Designing a minibinder against a helix-turn-helix protein

The binder covers a mostly helical surface on a DNA-binding helix-turn-helix protein from Enterobacterales. Stretches near the two ends of the target chain form this site, which mixes aliphatic and aromatic side chains with several charged ones.

The target sequence is: MLFRKSKHLICKVMLNMLSIFFIDGATMLPVRLKIARLRANLTQEKLGVLAGIEEATARSRISQYESGIHRPTFEMMCAFARVLNVPECYFYTVDDDFAEAVLDLYSRWESKS

The starting binder, a helical protein of 90 residues, is: SVEAVERALRRLVDIIADPGAPPPSPEEMRALARSLGGRAGEFVRNVREEARRGFSREQRRELAEVMRAFIDRLMADPENRERFRRRLRQ

Predicted complex (target, then binder):
Amino acid sequence: MLFRKSKHLICKVMLNMLSIFFIDGATMLPVRLKIARLRANLTQEKLGVLAGIEEATARSRISQYESGIHRPTFEMMCAFARVLNVPECYFYTVDDDFAEAVLDLYSRWESKS
Amino acid sequence: SVEAVERALRRLVDIIADPGAPPPSPEEMRALARSLGGRAGEFVRNVREEARRGFSREQRRELAEVMRAFIDRLMADPENRERFRRRLRQ
């Protein structure tokens, strides 16, 4: 419970900083979805099914999200974050170094709690 | 202004590191309110409350360090500063 609130606070601060410093508010980065999926050893179909997308369309929907053809809702990105075990703000972090630093903190804190 | 927003964000990081740290100045609160749609006070209180309850002292230091490094990197690049100025002019 408290651990999840701590992760949400870091994401809230991150999302607000992104909306202040990067134009058009926070925009999901398709490449980060693909990277996180591959690191989790999941196919596009399996990620989609685990995130609650109907099996019949799961592969094509994830393919479209990773190519940038369609943009998932924030709710859908939160489902992906849960399945992939990353903080949702990761998908919206433009700066590569900061994105990896956030993942490092998230991972270390999760292993210590 | 960009500078006021930067100071406000650094103040928030100070609060994360030490929940007893002073709140942002009135100018900094106005800058946050413009960016957050008028909910700056609630946001600052939530950050302070979560820092008190949600993190160990070590976690607060680690998070603050990562966030300061990020703000430093963003604001050190003249292209980033100019991009932010253009956005604030709307």

Every structure and outcome here is computed, with each effect judged from a predicted interface and nothing measured in a laboratory. Each design is compared with the parent sequence, meaning the best one so far, and replacements always refer to binder positions.

What does F70M do in helix 4, where the binder's Phe70 rests against target Met17, Asp95 and Phe98?

Result: Predicted binding is essentially unchanged, and the parent sequence stays. Met70 keeps only the Phe98 contact, while binder Arg73 gains a salt bridge to target Asp97, which may offset the lost packing.

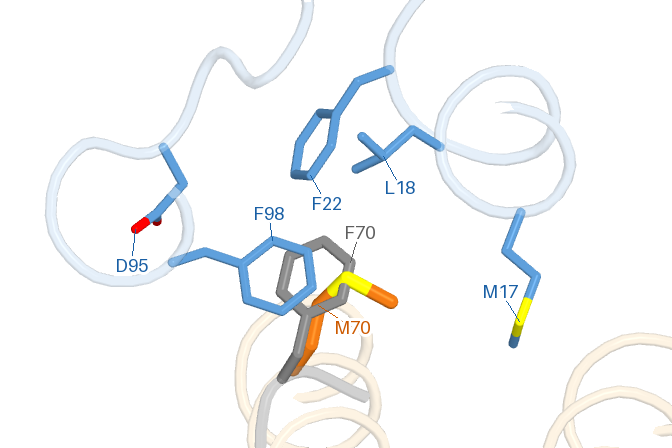
F70M is shown with the old side chain in gray, the new one in orange, and target Met17, Asp95, Phe98 and their neighbors in blue. In every panel, a dashed line is a polar contact in that particular model; the text follows the consensus of the predictions, so the two can differ.

Binder Val66, also in helix 4, sits against target Phe98, Ala101 and Leu105. How does V66E fare?

Result: Computed binding goes down, so valine stays. The design has no reliable pose, but a likely cause is the cost of burying a carboxylate among nonpolar side chains.

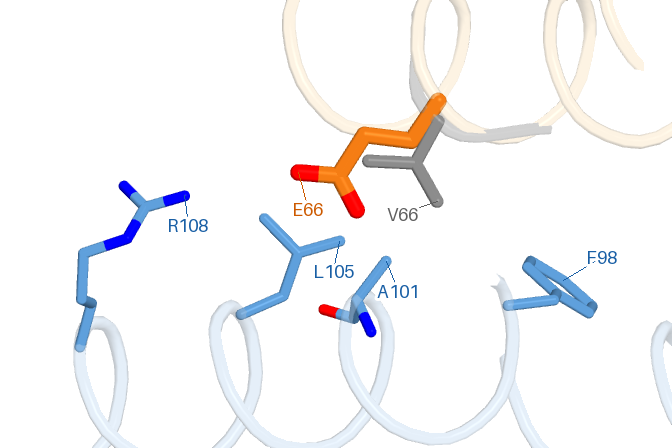
V66E is laid onto the parent's pose beside target Phe98, Ala101 and Leu105.

What follows from R73Y, given that binder Arg73 in helix 4 forms a salt bridge with target Asp95?

Result: There is a large predicted loss, and the replacement is dropped. The modelled placement is uncertain. Tyrosine has no positive charge, so it probably cannot stand in for arginine beside this acidic residue.

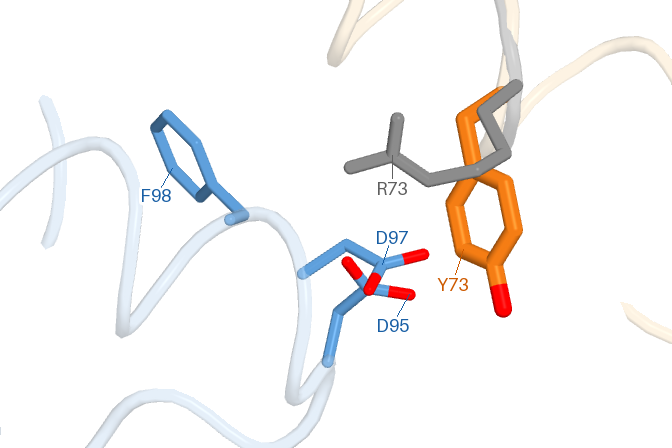
R73Y is laid onto the parent's pose near target Asp95, Asp97 and Phe98.

In helix 5, binder Phe84 touches target Phe21. What is the effect of F84L?

Result: Predicted affinity is about the same, and the parent sequence is kept. Leu84 still meets Phe21, suggesting that an aromatic ring is optional here. Binder Arg83 also reaches Phe21, while binder Glu58 loses its salt bridge to target Lys112.

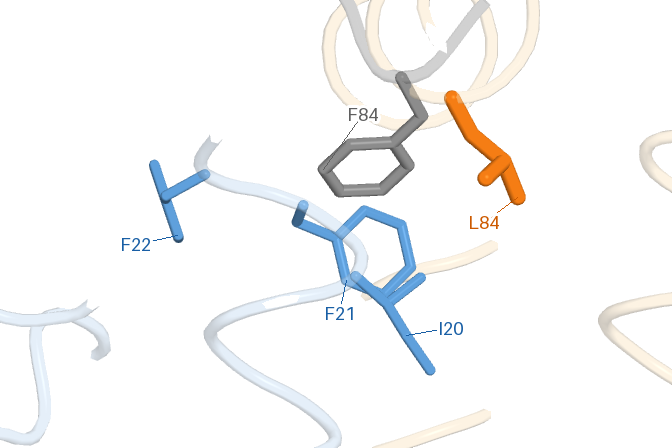
F84L appears with target Ile20, Phe21 and Phe22.

Binder Arg83, next door in helix 5, only grazes target Phe22. What does R83V do?

Result: This design is expected to be a weaker binder and is set aside. No dependable pose emerges, and so faint an original contact does not explain the loss.

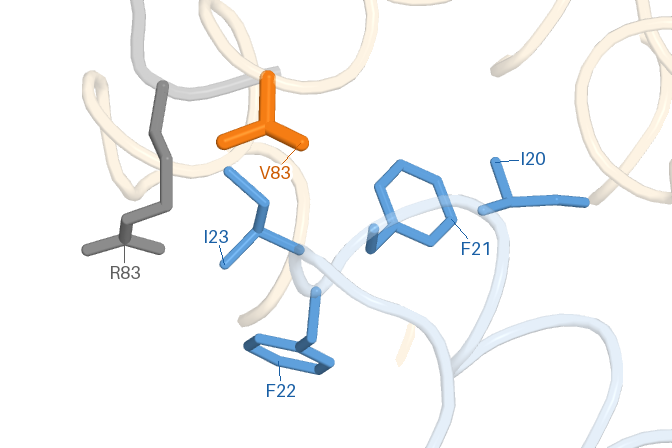
R83V is laid onto the parent's pose near target Phe21, Phe22 and Ile23.

How does Q59P fare early in helix 4, where binder Gln59 lies against target Trp109?

Result: Predicted binding is reduced, so glutamine stays. The complex cannot be modelled with confidence. Proline lacks a backbone amide hydrogen and restricts the chain, so it may disturb the helix or the contact with Trp109.

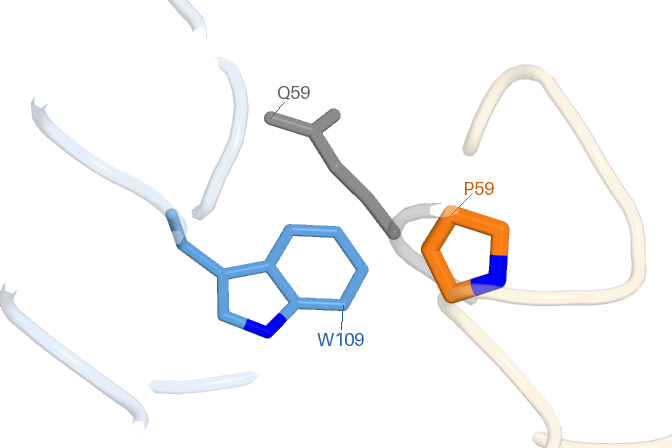
Q59P is shown beside target Trp109.

What happens with R53Q/E62I? Binder Arg53 in helix 3 has no consistent target contact, whereas Glu62 in helix 4 touches target Leu105, forms a salt bridge with Arg108 and hydrogen bonds to Trp109.

Result: Computed binding falls sharply, and neither replacement is kept. There is no trustworthy pose. Isoleucine cannot make the polar bonds of Glu62, a plausible cause, although this design does not separate the two changes.

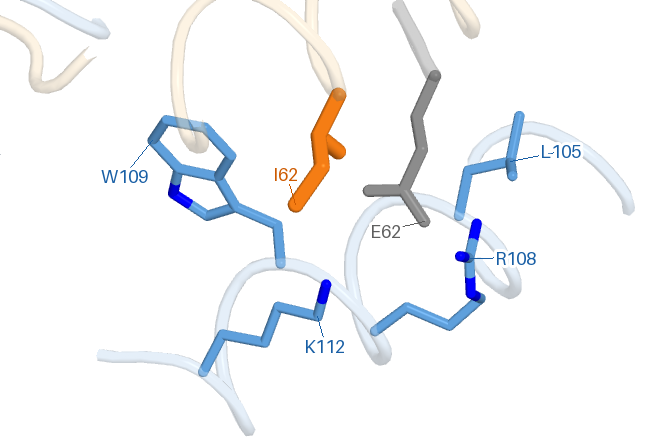
E62I is shown with target Leu105, Arg108, Trp109 and Lys112.

Binder Phe55, in the loop between helices 3 and 4, contacts target Ser6, Leu9 and Trp109. What comes of F55L?

Result: Predicted binding is improved, and F55L enters the parent sequence. Leu55 retains only the Trp109 contact, so the contacts alone do not explain the gain. A smaller nonpolar side chain may let the loop settle more comfortably.

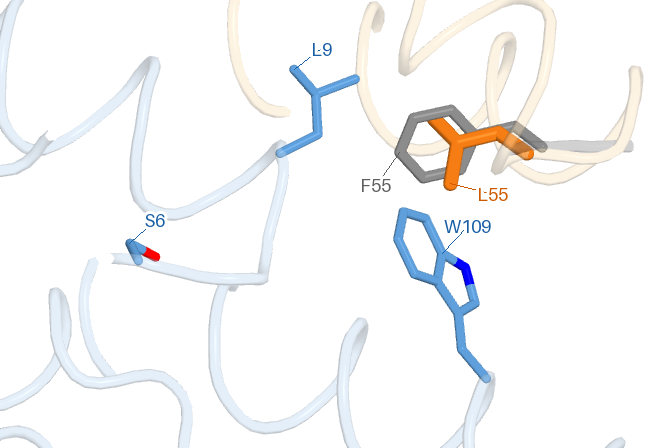
F55L appears with target Ser6, Leu9 and Trp109.

What does I16W do in helix 1, where binder Ile16 meets target Val13?

Result: Predicted affinity is much lower, and isoleucine is retained. The pose is unresolved, but tryptophan's bulky ring may crowd either the target or the binder's own helices.

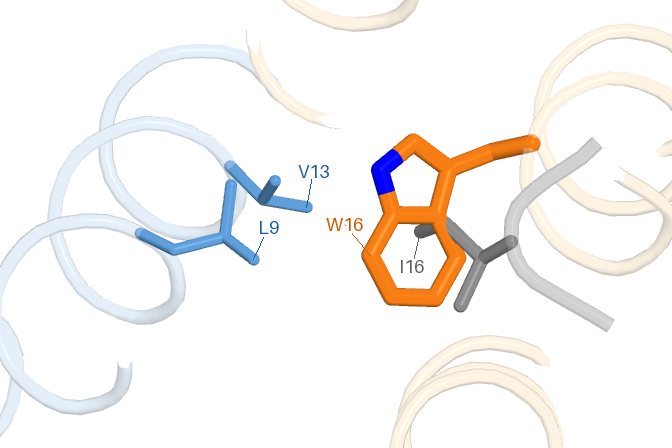
I16W is shown near target Leu9 and Val13.

Binder Arg39 in helix 3 brushes target Met1, and binder Arg83 now rests on target Phe22. How does R39V/R83H compare?

Result: The pair brings a predicted loss and is not carried forward. Val39 has no lasting target contact, while His83 still touches Phe22. These small shifts give no clear explanation, and neither replacement can be singled out.

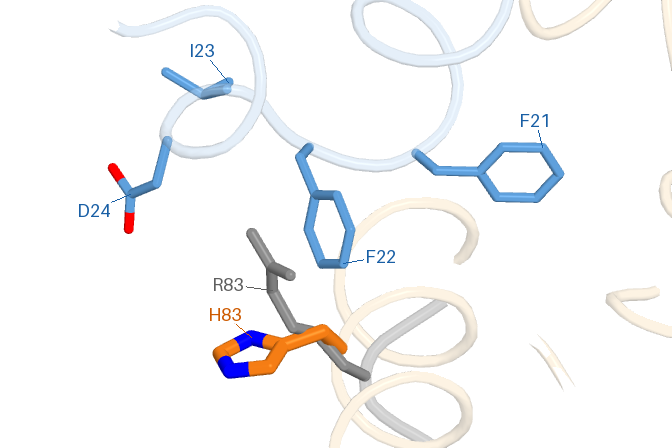
R83H is shown with target Phe21, Phe22, Ile23 and Asp24.

What is the effect of L74Q/F84L? Binder Leu74 in helix 4 contacts target Phe21 and Phe22, and binder Phe84 now contacts target Ile20 and Phe21.

Result: Computed binding goes up, and both replacements join the parent sequence. Gln74 keeps the Phe21 contact and hydrogen bonds to target Asp95, while Leu84 only skims Ile20 and Phe21. Binder Phe70 gains packing against Phe21 and Asp95, and binder Phe43 against target Lys12. Since F84L alone was neutral, the glutamine and its hydrogen bond are the likelier source of the gain, though that comparison used an earlier parent.

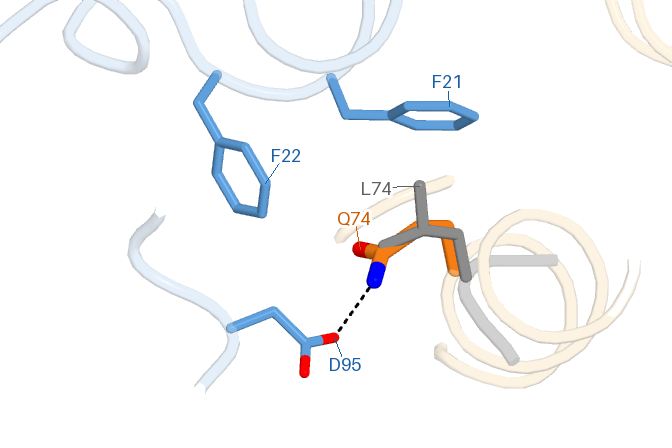
L74Q appears with target Phe21, Phe22 and Asp95.

Binder Glu62 still engages target Leu105, Arg108 and Trp109. What does E62K do?

Result: The design is expected to be a far weaker binder, so glutamate stays. No reliable pose is found. Lysine would put a positive charge near Arg108 and cannot accept a hydrogen bond from Trp109, which probably accounts for the loss.

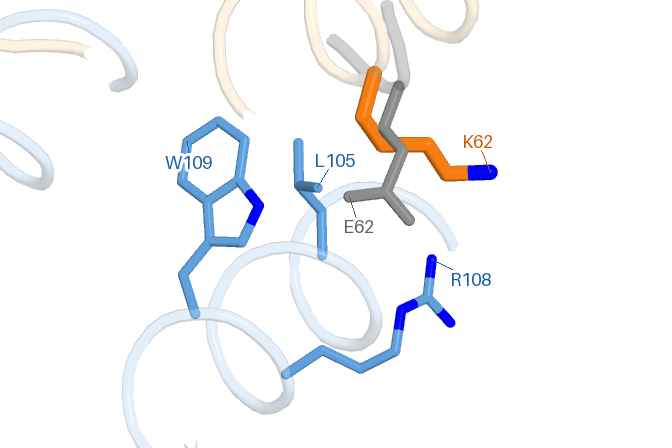
E62K is shown beside target Leu105, Arg108 and Trp109.

How does F70T fare, now that binder Phe70 touches target Met17, Leu18, Phe21, Asp95 and Phe98?

Result: Predicted binding holds about level, and the parent sequence stands. Thr70 touches only Phe98, and binder Phe43 leaves target Lys12. As with methionine, the ring's broad packing seems to matter less than its extent would suggest.

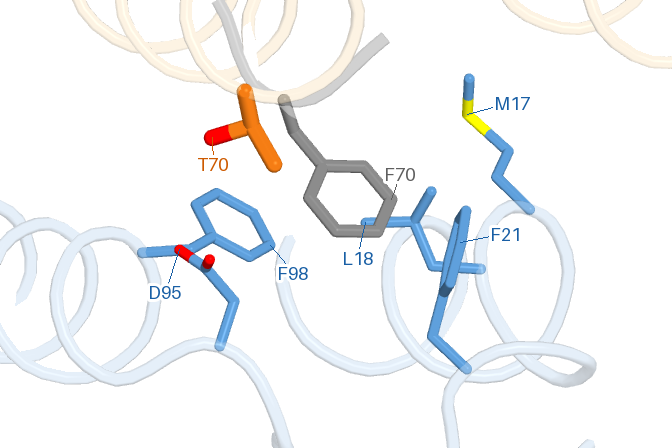
F70T is shown among target Met17, Leu18, Phe21, Asp95 and Phe98.

What follows from E62W, at the binder glutamate that meets target Leu105 and bonds with Arg108 and Trp109?

Result: Predicted affinity drops steeply, and the replacement is discarded. The binder's placement is uncertain. Together with the lysine design, this suggests that the site depends on glutamate's charge and hydrogen bonding, for which extra bulk is no substitute.

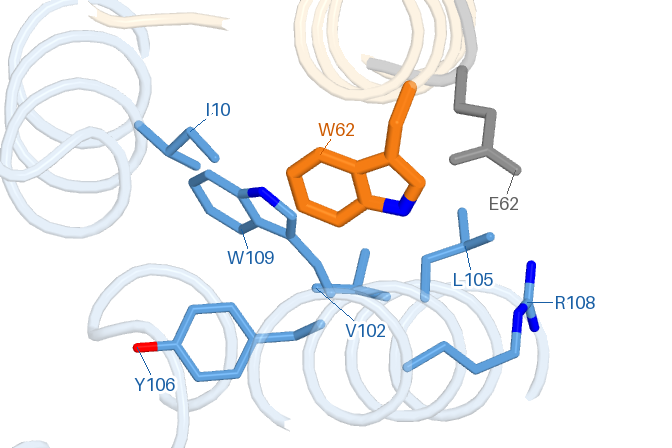
E62W appears with target residues including Leu105, Arg108 and Trp109.

What does V47I/F70V do? Binder Val47 in helix 3 contacts target Leu9 and Val13, while binder Phe70 spans target Met17, Leu18, Phe21, Asp95 and Phe98.

Result: Predicted binding is reduced, and both replacements are left behind. Ile47 keeps only Val13, and Val70 only Phe98. Among other shifts, binder Gln74 loses its hydrogen bond to Asp95, while binder Met67 reaches target Met14 and binder Arg73 pairs with target Asp97. The earlier tolerance at position 70 casts some suspicion on V47I, but neither replacement is tested alone.

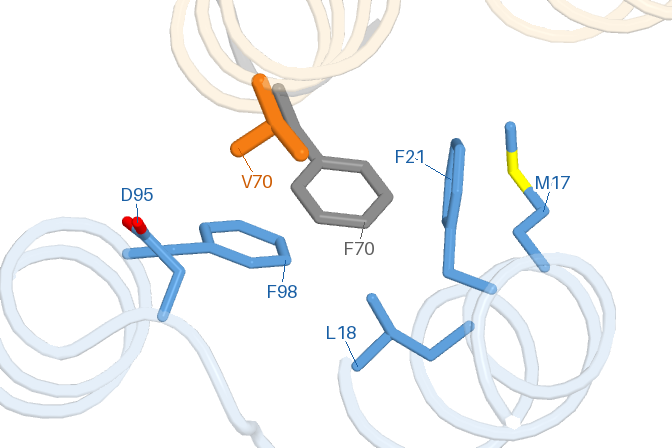
F70V is shown among target Met17, Leu18, Phe21, Asp95 and Phe98.

Binder Glu50 in helix 3 lies against target Leu9 and forms a salt bridge with Lys12. What comes of E50L?

Result: There is a predicted gain, and E50L becomes part of the parent sequence. Leu50 nestles against target Leu9 and Ile10. Binder Asn46 and Glu49 also reach Leu9, and binder Leu55 reaches target Phe3, while binder Ile16, Leu36 and Phe43 lose contact with target Val13, Asn16 and Lys12, respectively. Covering this nonpolar patch appears to be worth more than the salt bridge.

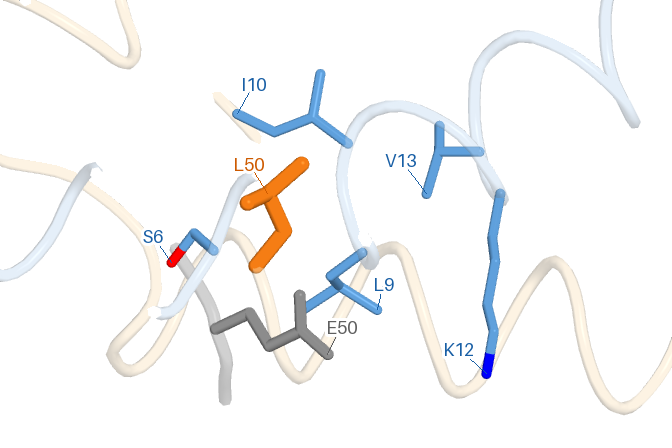
E50L appears with target Leu9, Ile10, Lys12 and their neighbors.

How does E42Q compare, given that binder Glu42 in helix 3 makes only glancing contact with target Lys12?

Result: Computed binding is about the same, so the parent sequence is kept. Gln42 has no persistent target contact, which fits a peripheral position. Elsewhere, binder Arg83 gains a hydrogen bond to the backbone of target Phe21, and binder Leu84 settles against target Ile20.

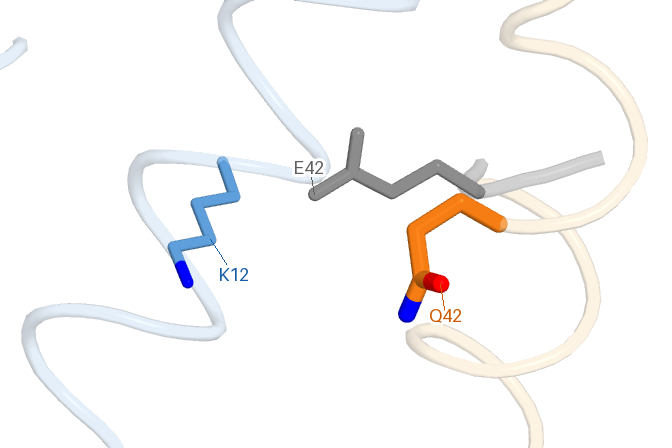
E42Q is shown beside target Lys12.

What happens with L50E/E62R? Binder Leu50 covers target Leu9 and Ile10, and binder Glu62 engages target Leu105, Arg108 and Trp109.

Result: Predicted binding is greatly reduced, and neither replacement is adopted. Glu50 regains the salt bridge to target Lys12 but leaves Ile10, and binder Gly54 loses its backbone hydrogen bond to target Ser6. Arg62 still touches Leu105, but it lacks glutamate's polar bonds and puts a positive charge close to Arg108. Both changes probably contribute, since one reverses a predicted gain and the other resembles E62K.

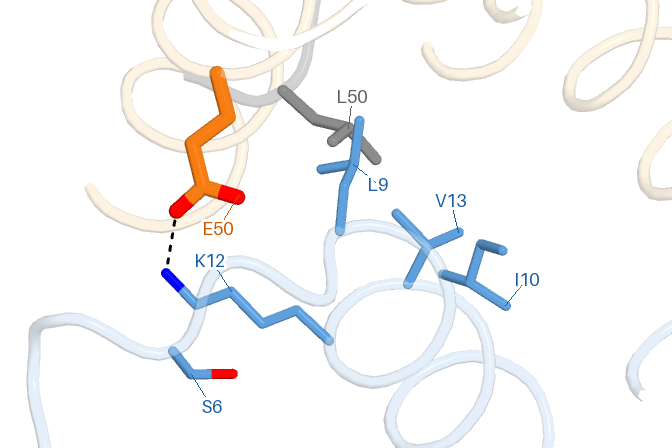
L50E is shown with target Ser6, Leu9, Ile10, Lys12 and Val13.

The best design overall carries F55L/L74Q/F84L/E50L. Its interface is modelled with confidence, and it is expected to be a much stronger binder than the start.

Its sequence is: SVEAVERALRRLVDIIADPGAPPPSPEEMRALARSLGGRAGEFVRNVRELARRGLSREQRRELAEVMRAFIDRQMADPENRERLRRRLRQ

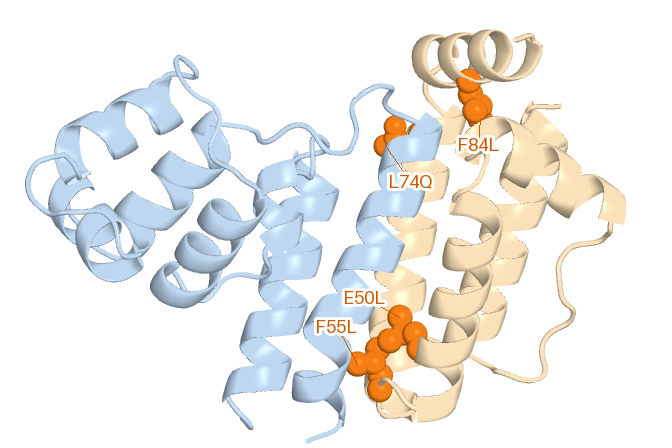
The whole final complex is shown with the target in pale blue, the binder in pale orange, and the side chains that differ from the start as orange spheres.

What does this target want from a binder? The predictions favor a helix 4 that matches both its charged and its nonpolar surfaces. That means glutamate at binder position 62 for target Arg108 and Trp109, arginine at 73 for target Asp95 and Asp97, and a small nonpolar side chain such as valine at 66 for target Phe98, Ala101 and Leu105. Binder Gln59 adds contact with Trp109.

They also favor leucine at binder positions 50 and 55, together covering target Phe3, Leu9, Ile10 and Trp109. Glutamine at 74, beside target Phe21, is favored in combination with leucine at 84, although its hydrogen bond to Asp95 is absent from the final model. Binder position 70 tolerates methionine or threonine, and 42 tolerates glutamine.

On the binder, the predictions argue against removing or reversing the charge at 62, placing glutamate at 50 or 66, and introducing tyrosine at 73, proline at 59, tryptophan at 16 or valine at 83.